# Side-chain substitutions in a minibinder designed against DegU

The chosen site on the transcriptional regulatory protein DegU posed a mixed chemical problem. A largely hydrophobic helical surface lay beside loops with charged side chains and exposed backbone groups, so a binder had to cover nonpolar surface without leaving polar groups buried and unpaired. All structures and binding outcomes described here were computed, and none was measured.

Target sequence: MTTAATPITIMVTEDHGIVRQGIISILERQPDFTIVAEAKDGLEAVALYATHQPDITLMDLRMPNLEGVEAITRIREYSPDARIIILTTYDTDEDIYRGLQAGARGYILKDADFEDLVDAVRTVHKGKRYLPPNVALKLAERMDTEELTEREQDVLNLMVLGTSTPALAKALNISEGTVKFHINHIFQKLGVNDRTQAVIAALRRGLVRLDD

Starting binder sequence: SAEERIKILEEVLRILIEILKEFGDEGEDFIKKIERVLEEDGEPDEKIFSLEWALIQAFSWIFYFAREREEKEKNQ

This is the structural model for those sequences.
């Protein structure tokens, strides 16, 4: 096979030297990979990204000085096309969610097979996301807990039609206090601050249909 | 030689496995995975590579557990 194409440039972040050097040593054995920077904490990662502009950044989440999720956020603030893969030992569902919300394009555990790490780098370099099935399942479970309840969906459908709080209470046979409770939860789940924003978000995201 | 390197890597990996077992059952699935690496046959270069990757993974877990223990002690 050939390495005629430009190599994929990689930055590795990891706070423990023996692990970091081990990852670098093994990745460099791939003919299409070149390690251009290594960082021992999140602050270093942000600075070295600005200097080296790697194609791919492997980002550990648990590091001193600046945690990985915040480092991802800062890098992407000035380089929105940054292609960052989370590479970490053990994570909660919240850590996974926070990392992906910060803009990570891939997620892989350090106890994955090396071939999976190589595949993740190449996949994300091509502009695709890399989410292993176990990570995808955890995301699906979290999204289910953030979905609107049936009652919240009923309230949202009527809100889009311009229905007032008293009319909502009457239509749904519940108190106005209960309606306000549901509206508040809808705002939180949609990430909006008022009724107008909620209606816009609902239409843009396909959560309601006007002709139904 | 490749055989000498394999023996060294296997010995180090066995030591790391015993250290991991001292942290309790949280790493059991990972330990079983890397014990399989010790048992599998293959071309020497492929075996060396698998052992090196397993060592990196084992160190990563040991550091994770050590940090968790240290953080627990600080909160006491």
């Amino acid at each position: 096979m050939t390495t005629a194409a430009t190599p994929i440039t990689i930055m590795v972040t990891e706070d423990h030297g023996i692990v970091r050097q081990g990852i670098i040593s093994i990745l460099e054995r791939q003919p299409d990979f070149t390690i251009v920077a290594e960082a021992k904490d999140g602050l270093e990662a942000v600075a070295l990204y600005a200097t080296h502009q790697p194609d791919i950044t492997l980002m550990d989440l648990r590091m001193p000085n600046l945690e990985g999720v915040e480092a991802i956020t800062r890098i992407r603030e000035y380089s929105p096309d940054a292609r960052i893969i989370i590479l970490t030992t053990y994570d909660t569902d919240e850590d996974i969610y926070r990392g992906l919300q910060a803009g990570a394009r891939g997620y892989i555990l350090k106890d994955a097979d090396f071939e999976d790490l190589v595949d993740a780098v190449r996949t994300v370099h091509k502009g695709k996301r890399y989410l292993p099935p176990n990570v995808a399942l955890k995301l699906a479970e979290r999204m289910d807990t953030e979905e609107l309840t049936e009652r919240e969906q009923d309230v949202l459908n009527l809100m889009v039609l311009g229905t007032s709080t008293p009319a909502l209470a009457k239509a749904l046979n519940i108190s106005e206090g209960t309606v306000k409770f549901h509206i508040n939860h809808i705002f939180q789940k949609l990430g909006v601050n008022d009724r107008t924003q909620a209606v816009i978000a609902a239409l843009r995201r396909g959560l309601v249909r006007l002709d139904d | 030689s490749a055989e000498e390197r394999i023996k060294i890597l296997e010995e180090v990996l066995r030591i790391l496995i015993e250290i991991l077992k001292e942290f309790g059952d949280e790493g059991e699935d990972f330990i079983k995975k890397i014990e399989r690496v010790l048992e599998e046959d293959g071309e020497p270069d492929e075996k060396i590579f698998s052992l090196e990757w397993a060592l990196i993974q084992a160190f990563s877990w040991i550091f994770y557990f050590a940090r968790e223990r240290e953080e627990k002690e600080k909160n006491q």

The 76-residue binder engaged DegU mainly through helix 3, with helix 2 contributing Phe30 and Lys33. Each variant was compared with the parent sequence, meaning the best design up to that point. Substitutions always refer to the binder and were made in groups, so their individual effects could only be inferred.

## 1. F30H and Q57S

It seemed that F30H with Q57S left predicted affinity for DegU lower. His30 formed a hydrogen bond to the target's Asp111, against which Phe30 had packed. Gln57, on helix 3, had hydrogen-bonded to the target backbone at Lys110, Asp111 and Ala112, whereas the shorter serine retained only the bond to Lys110. The binder's Lys33 also lost its salt bridge to DegU Asp113, suggesting a generally looser hold on this loop.

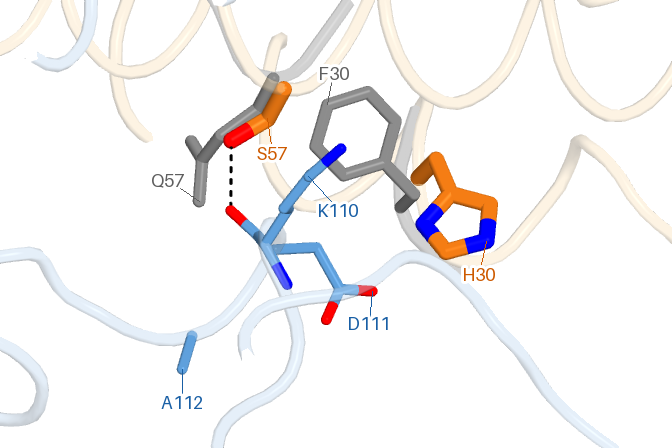
Q57S and F30H near DegU Lys110, Asp111 and Ala112, with old side chains in gray, new ones in orange and target residues in blue. In every panel, a dashed line is a polar contact in that particular model; a bond that most other predictions lack is treated as absent in the text.

## 2. F59E and E71K

Following F59E and E71K, the modelled complex was less stable. Phe59 had packed against the target's Ile18, but glutamate only grazed Ile18 and Val19. Further along helix 3, Lys71 placed a positive charge near DegU Arg62. Both lost nonpolar contact and charge repulsion may have contributed.

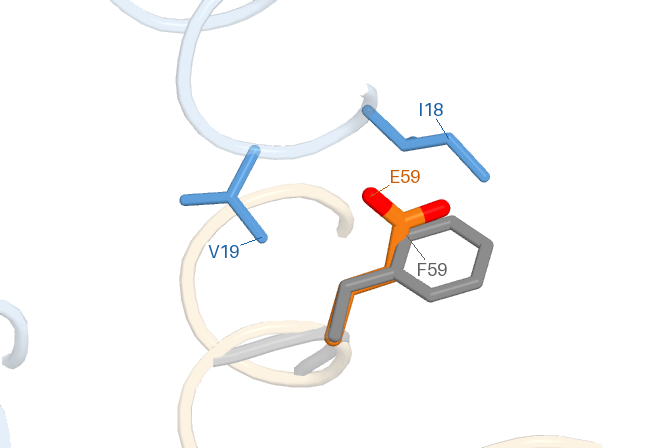
F59E beside DegU Ile18 and Val19.

## 3. I56K, Q57F and Y64E

For the I56K, Q57F and Y64E variant, predicted binding strength shrank sharply, and no reliable complex was obtained. Ile56 had rested on the target's Gly22, Ile23 and Ile26, a poor environment for a charged lysine. Phenylalanine could not reproduce the hydrogen bonds of Gln57, and glutamate replaced the ring that Tyr64 had laid against DegU Thr89 and Tyr90.

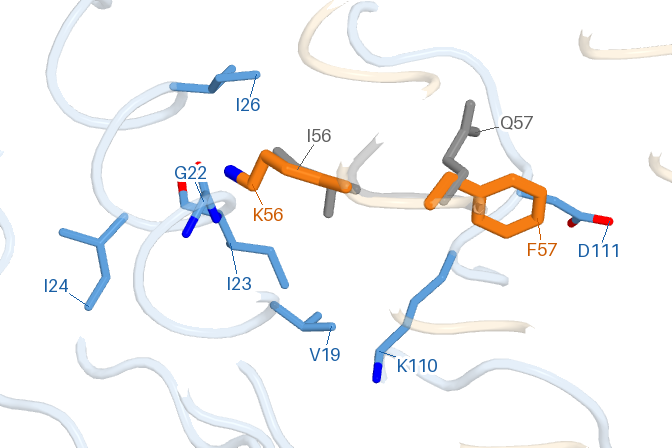
I56K and Q57F, laid onto the parent's pose, near DegU Gly22, Ile23, Ile26, Lys110 and Asp111.

## 4. E52K and F59W

Relative to the parent sequence, E52K with F59W was predicted to strongly disfavor complex formation. No binding arrangement could be assigned with confidence. Glu52 had formed a salt bridge with the target's Arg29, which a lysine would be expected to repel. Tryptophan also demanded more room than Phe59 beside DegU Ile18.

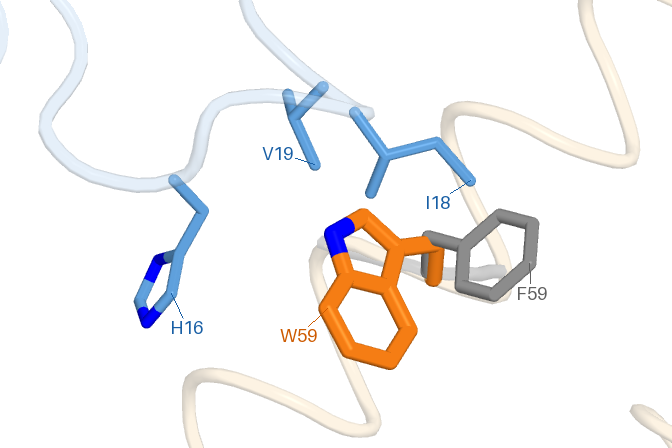
F59W, laid onto the parent's pose, near DegU His16, Ile18 and Val19.

## 5. K33R and E52G

Once K33R and E52G were introduced, the design became a weaker binder in the model. Lys33 had contacted the backbone of DegU Asp111 and paired with Asp113, while Arg33 paired with Asp111 instead. Gly52 gave up the salt bridge to the target's Arg29 and hardly reached Ile26. That uncompensated loss, together with glycine's low helix propensity, offered a plausible explanation.

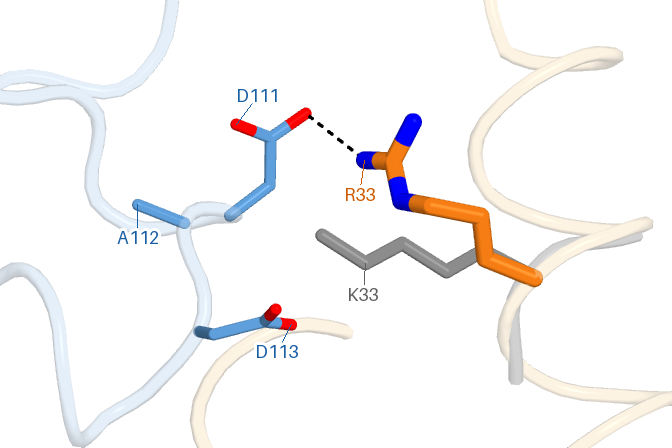
K33R near DegU Asp111, Ala112 and Asp113.

## 6. F49L and W61Y

F49L with W61Y appeared to leave computed affinity higher. Leu49 kept the packing of Phe49 against the target's Ile26 and Phe114, though not against Arg29. Trp61 had lain on DegU Thr89 and Tyr90, whereas Tyr61 contacted Thr89, Lys110 and Asp111. The smaller ring with its hydroxyl may have better suited this polar space between loops. The variant became the parent sequence.

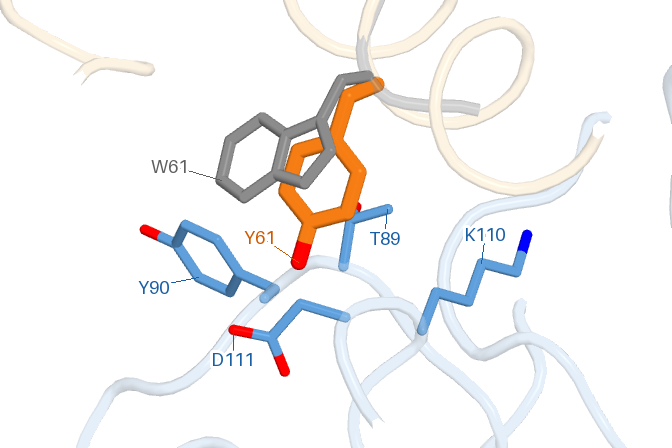
W61Y among DegU Thr89, Tyr90, Lys110 and Asp111.

## 7. I56L and F63Q

After I56L and F63Q, the predicted complex was far less stable, and the binder's placement was uncertain. Phe63 had covered the target's His16, Ile18 and Val19, a largely nonpolar patch that glutamine would be expected to cover poorly. Leucine preserved the hydrophobicity of Ile56 but moved its branch point, possibly spoiling the fit against DegU Gly22 and Ile26.

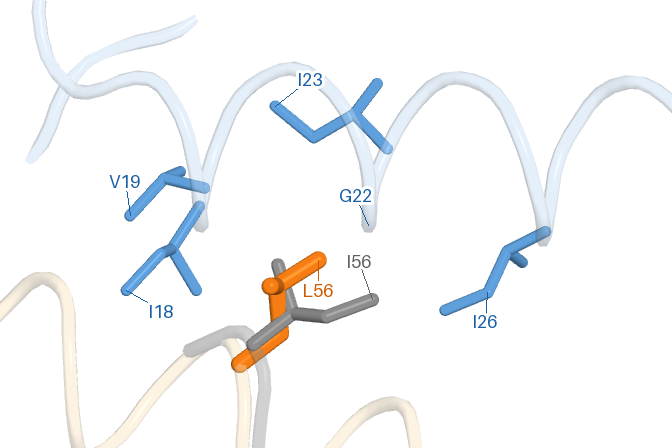
I56L facing DegU Gly22, Ile23 and Ile26.

## 8. S60Y and Y64F

With S60Y and Y64F, the expected strength of binding fell steeply. Ser60 had made only marginal contact, whereas Tyr60 packed against the target's Glu14, Val19, Thr89 and Lys110 and hydrogen-bonded to Thr89. Phe64 stayed on DegU Thr89 and Tyr90 but no longer touched Arg62. The binder also lost Tyr61 packing against target Lys110 and the Glu68 salt bridge to target Arg62. These contacts did not readily explain so large a decline, although the bulky Tyr60 may have crowded its neighbors.

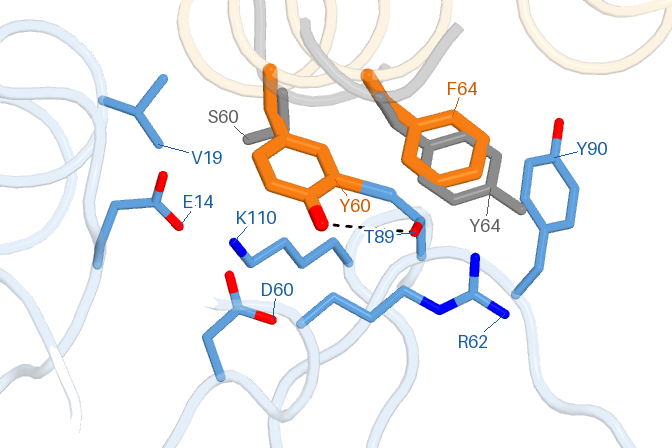
S60Y and Y64F near DegU Glu14, Val19, Arg62, Thr89, Tyr90 and Lys110.

## 9. E52R and F59Y

Compared with the parent sequence, E52R with F59Y seemed to disfavor the modelled complex heavily, leaving no dependable structure. Tyrosine added only a hydroxyl to the ring that had contacted DegU Ile18. Arg52, however, replaced the salt bridge to the target's Arg29 with a like charge, making it the likelier cause.

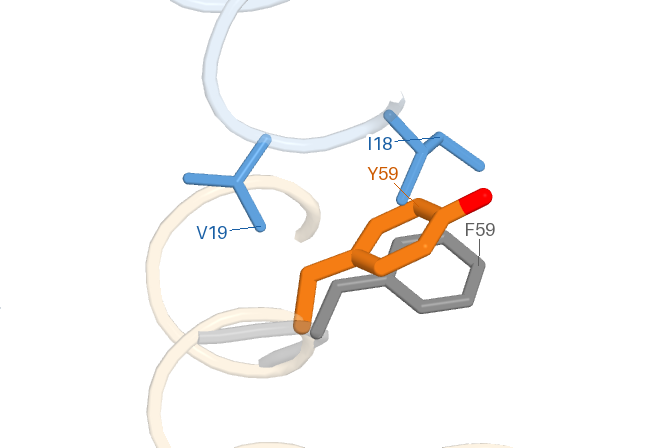
F59Y, laid onto the parent's pose, beside DegU Ile18 and Val19.

## 10. F59H and Y64K

With F59H and Y64K in place, the design was predicted to be a tighter binder. His59 maintained ring packing against the target's Ile18. Lys64 lacked the contact of Tyr64 with DegU Arg62, but still packed against Thr89 and Tyr90 and added a hydrogen bond to the Thr89 backbone. A flexible aliphatic chain ending in a donor may have suited this loop, even though the binder's Glu68 lost its salt bridge to target Arg62. Both substitutions were carried forward.

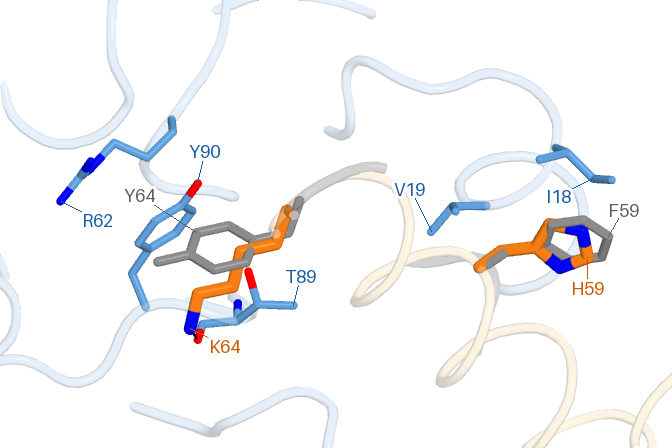
Y64K and F59H near DegU Ile18, Val19, Arg62, Thr89 and Tyr90.

## 11. K33R and E52K

It seemed that K33R with E52K left predicted affinity much lower, with no trustworthy binding geometry. Arginine conserved the charge through which Lys33 now paired with DegU Asp111, while Lys52 reversed the charge facing target Arg29. K33R had still allowed a defined complex alongside Gly52 in an earlier parent, which pointed to charge reversal as the greater problem.

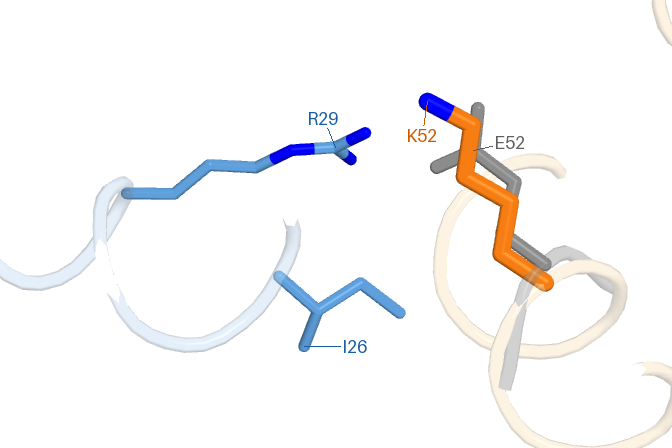
E52K, laid onto the parent's pose, near DegU Ile26 and Arg29.

## 12. F30M, L49Y and E68D

Following F30M, L49Y and E68D, the computed complex was much less stable and could not be positioned reliably. Phe30 had packed against the target's Asp111, Leu49 against Ile26 and Phe114, and Glu68 had only brushed Tyr90. Since phenylalanine had been accommodated at position 49, the tyrosine hydroxyl may have been unwelcome there, but the previous contacts did not identify a cause.

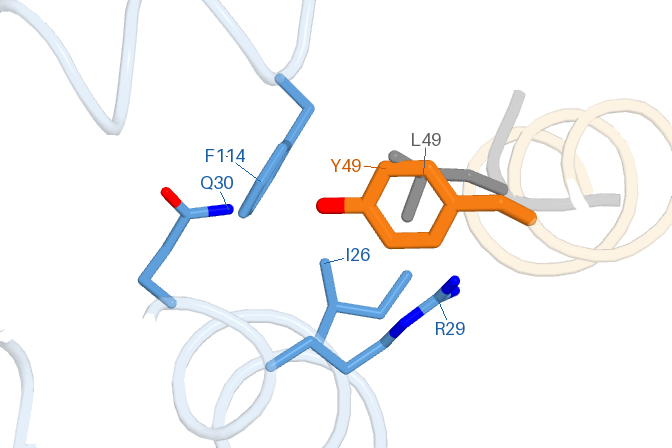
L49Y near DegU Ile26, Arg29, Gln30 and Phe114.

## 13. E46Y, S50K and I56T

For the E46Y, S50K and I56T variant, predicted binding strength grew. Glu46 and Ser50, early in helix 3, had made no consistent target contact. Tyr46 now packed against DegU Phe114 and Glu115 and hydrogen-bonded to Glu115, while Lys50 also lay against Phe114. Thr56, smaller than isoleucine but likewise β-branched, contacted the target's Val19 and Gly22 in place of Gly22, Ile23 and Ile26.

Elsewhere, the binder's Leu49, Trp53 and Gln57 gained packing against DegU Arg29, Ile23 and Asp111, respectively. Binder Ser60 lost contact with target Lys110, and binder Arg67 lost its hydrogen bond to the target's Arg62 backbone. The wider coverage around DegU Phe114 may have outweighed these losses. This variant became the parent sequence.

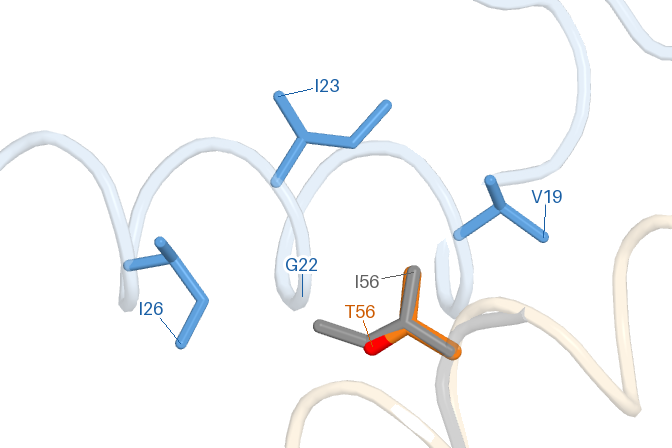
I56T facing DegU Val19, Gly22, Ile23 and Ile26.

## 14. E52H and Y61W

Relative to the parent sequence, E52H with Y61W was predicted to disfavor complex formation severely, and the binding mode was unresolved. Histidine could not supply the negative charge that had paired with the target's Arg29. Tyr61 had packed against DegU Thr89, Lys110 and Asp111 and hydrogen-bonded to the Asp111 backbone, an arrangement tryptophan was unlikely to reproduce. Because Trp61 had been tolerated in the starting design, the loss of Glu52 probably contributed.

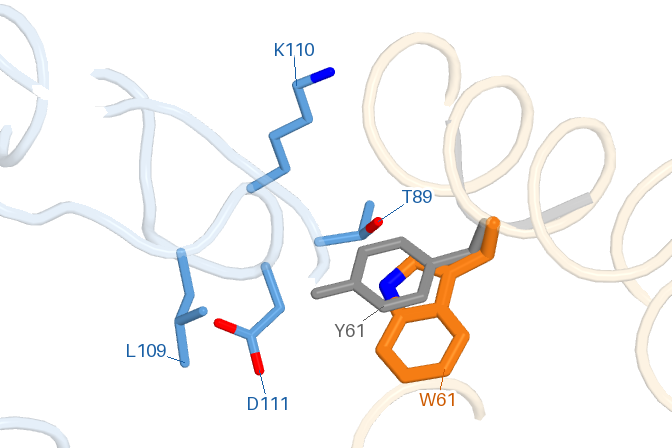
Y61W, laid onto the parent's pose, near DegU Thr89, Leu109, Lys110 and Asp111.

## 15. F30I and Q57T

Once F30I and Q57T were introduced, the modelled binder was neither appreciably tighter nor weaker. Ile30 packed against the target's Asp111 as phenylalanine had. Thr57 also packed there, but kept only the backbone hydrogen bond to DegU Lys110. The binder's Lys33 gained packing against target Asp111, and its Ser60 shifted from target Val19 to Lys110. These adjustments may have offset the lost bonds, which were evidently not all essential in this parent. The parent sequence was retained.

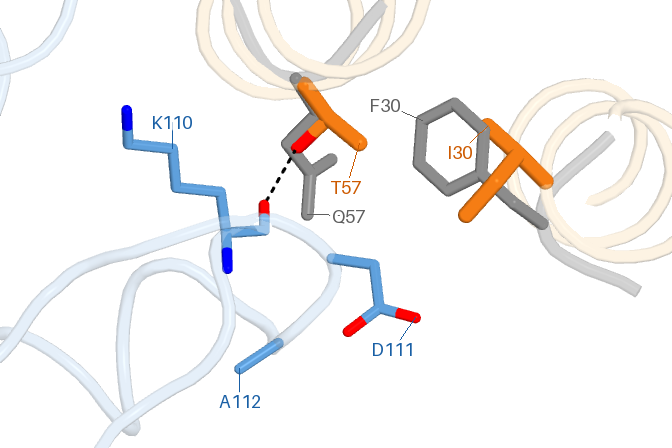
Q57T and F30I near DegU Lys110, Asp111 and Ala112.

## Final design and requirements of the site

The best design was variant 13, carrying E46Y, F49L, S50K, I56T, F59H, W61Y and Y64K. It was predicted to bind far better than the starting design, with a confidently modelled interface.

Final binder sequence: SAEERIKILEEVLRILIEILKEFGDEGEDFIKKIERVLEEDGEPDYKILKLEWALTQAHSYIFKFAREREEKEKNQ

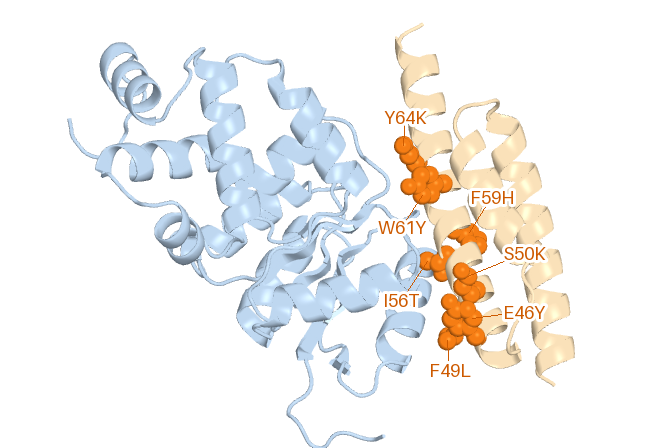
The final complex, with DegU in pale blue, the binder in pale orange and side chains differing from the start as orange spheres.

The predictions favored a helix with a hydrophobic anchor at Trp53, which was never varied and contacted DegU Ile23, Ile26, Asp113, Phe114 and Leu117. Leu49, Tyr46 and the chain of Lys50 extended coverage of target Phe114. A compact, β-branched residue at position 56 suited the surface at target Gly22, and rings at positions 59 and 63 suited target Ile18.

Along the polar margins, the predictions favored an acid at position 52 opposite DegU Arg29, and basic residues at 33 and 67 opposite DegU Asp111 and Asp15. Gln57, Tyr61 and Lys64 supplied hydrogen bonds to the target's loop backbones, although threonine at 57 was tolerated alongside Ile30.

The most consistent warning concerned Glu52, since every variant that replaced it was predicted to bind less well, and far less well with lysine, arginine or histidine. Less certainly, because other substitutions accompanied them, the predictions argued against lysine or leucine at 56, an acid at 59 or 64, a bulky ring at 57 or 60, tyrosine at 49 and loss of the ring at 63.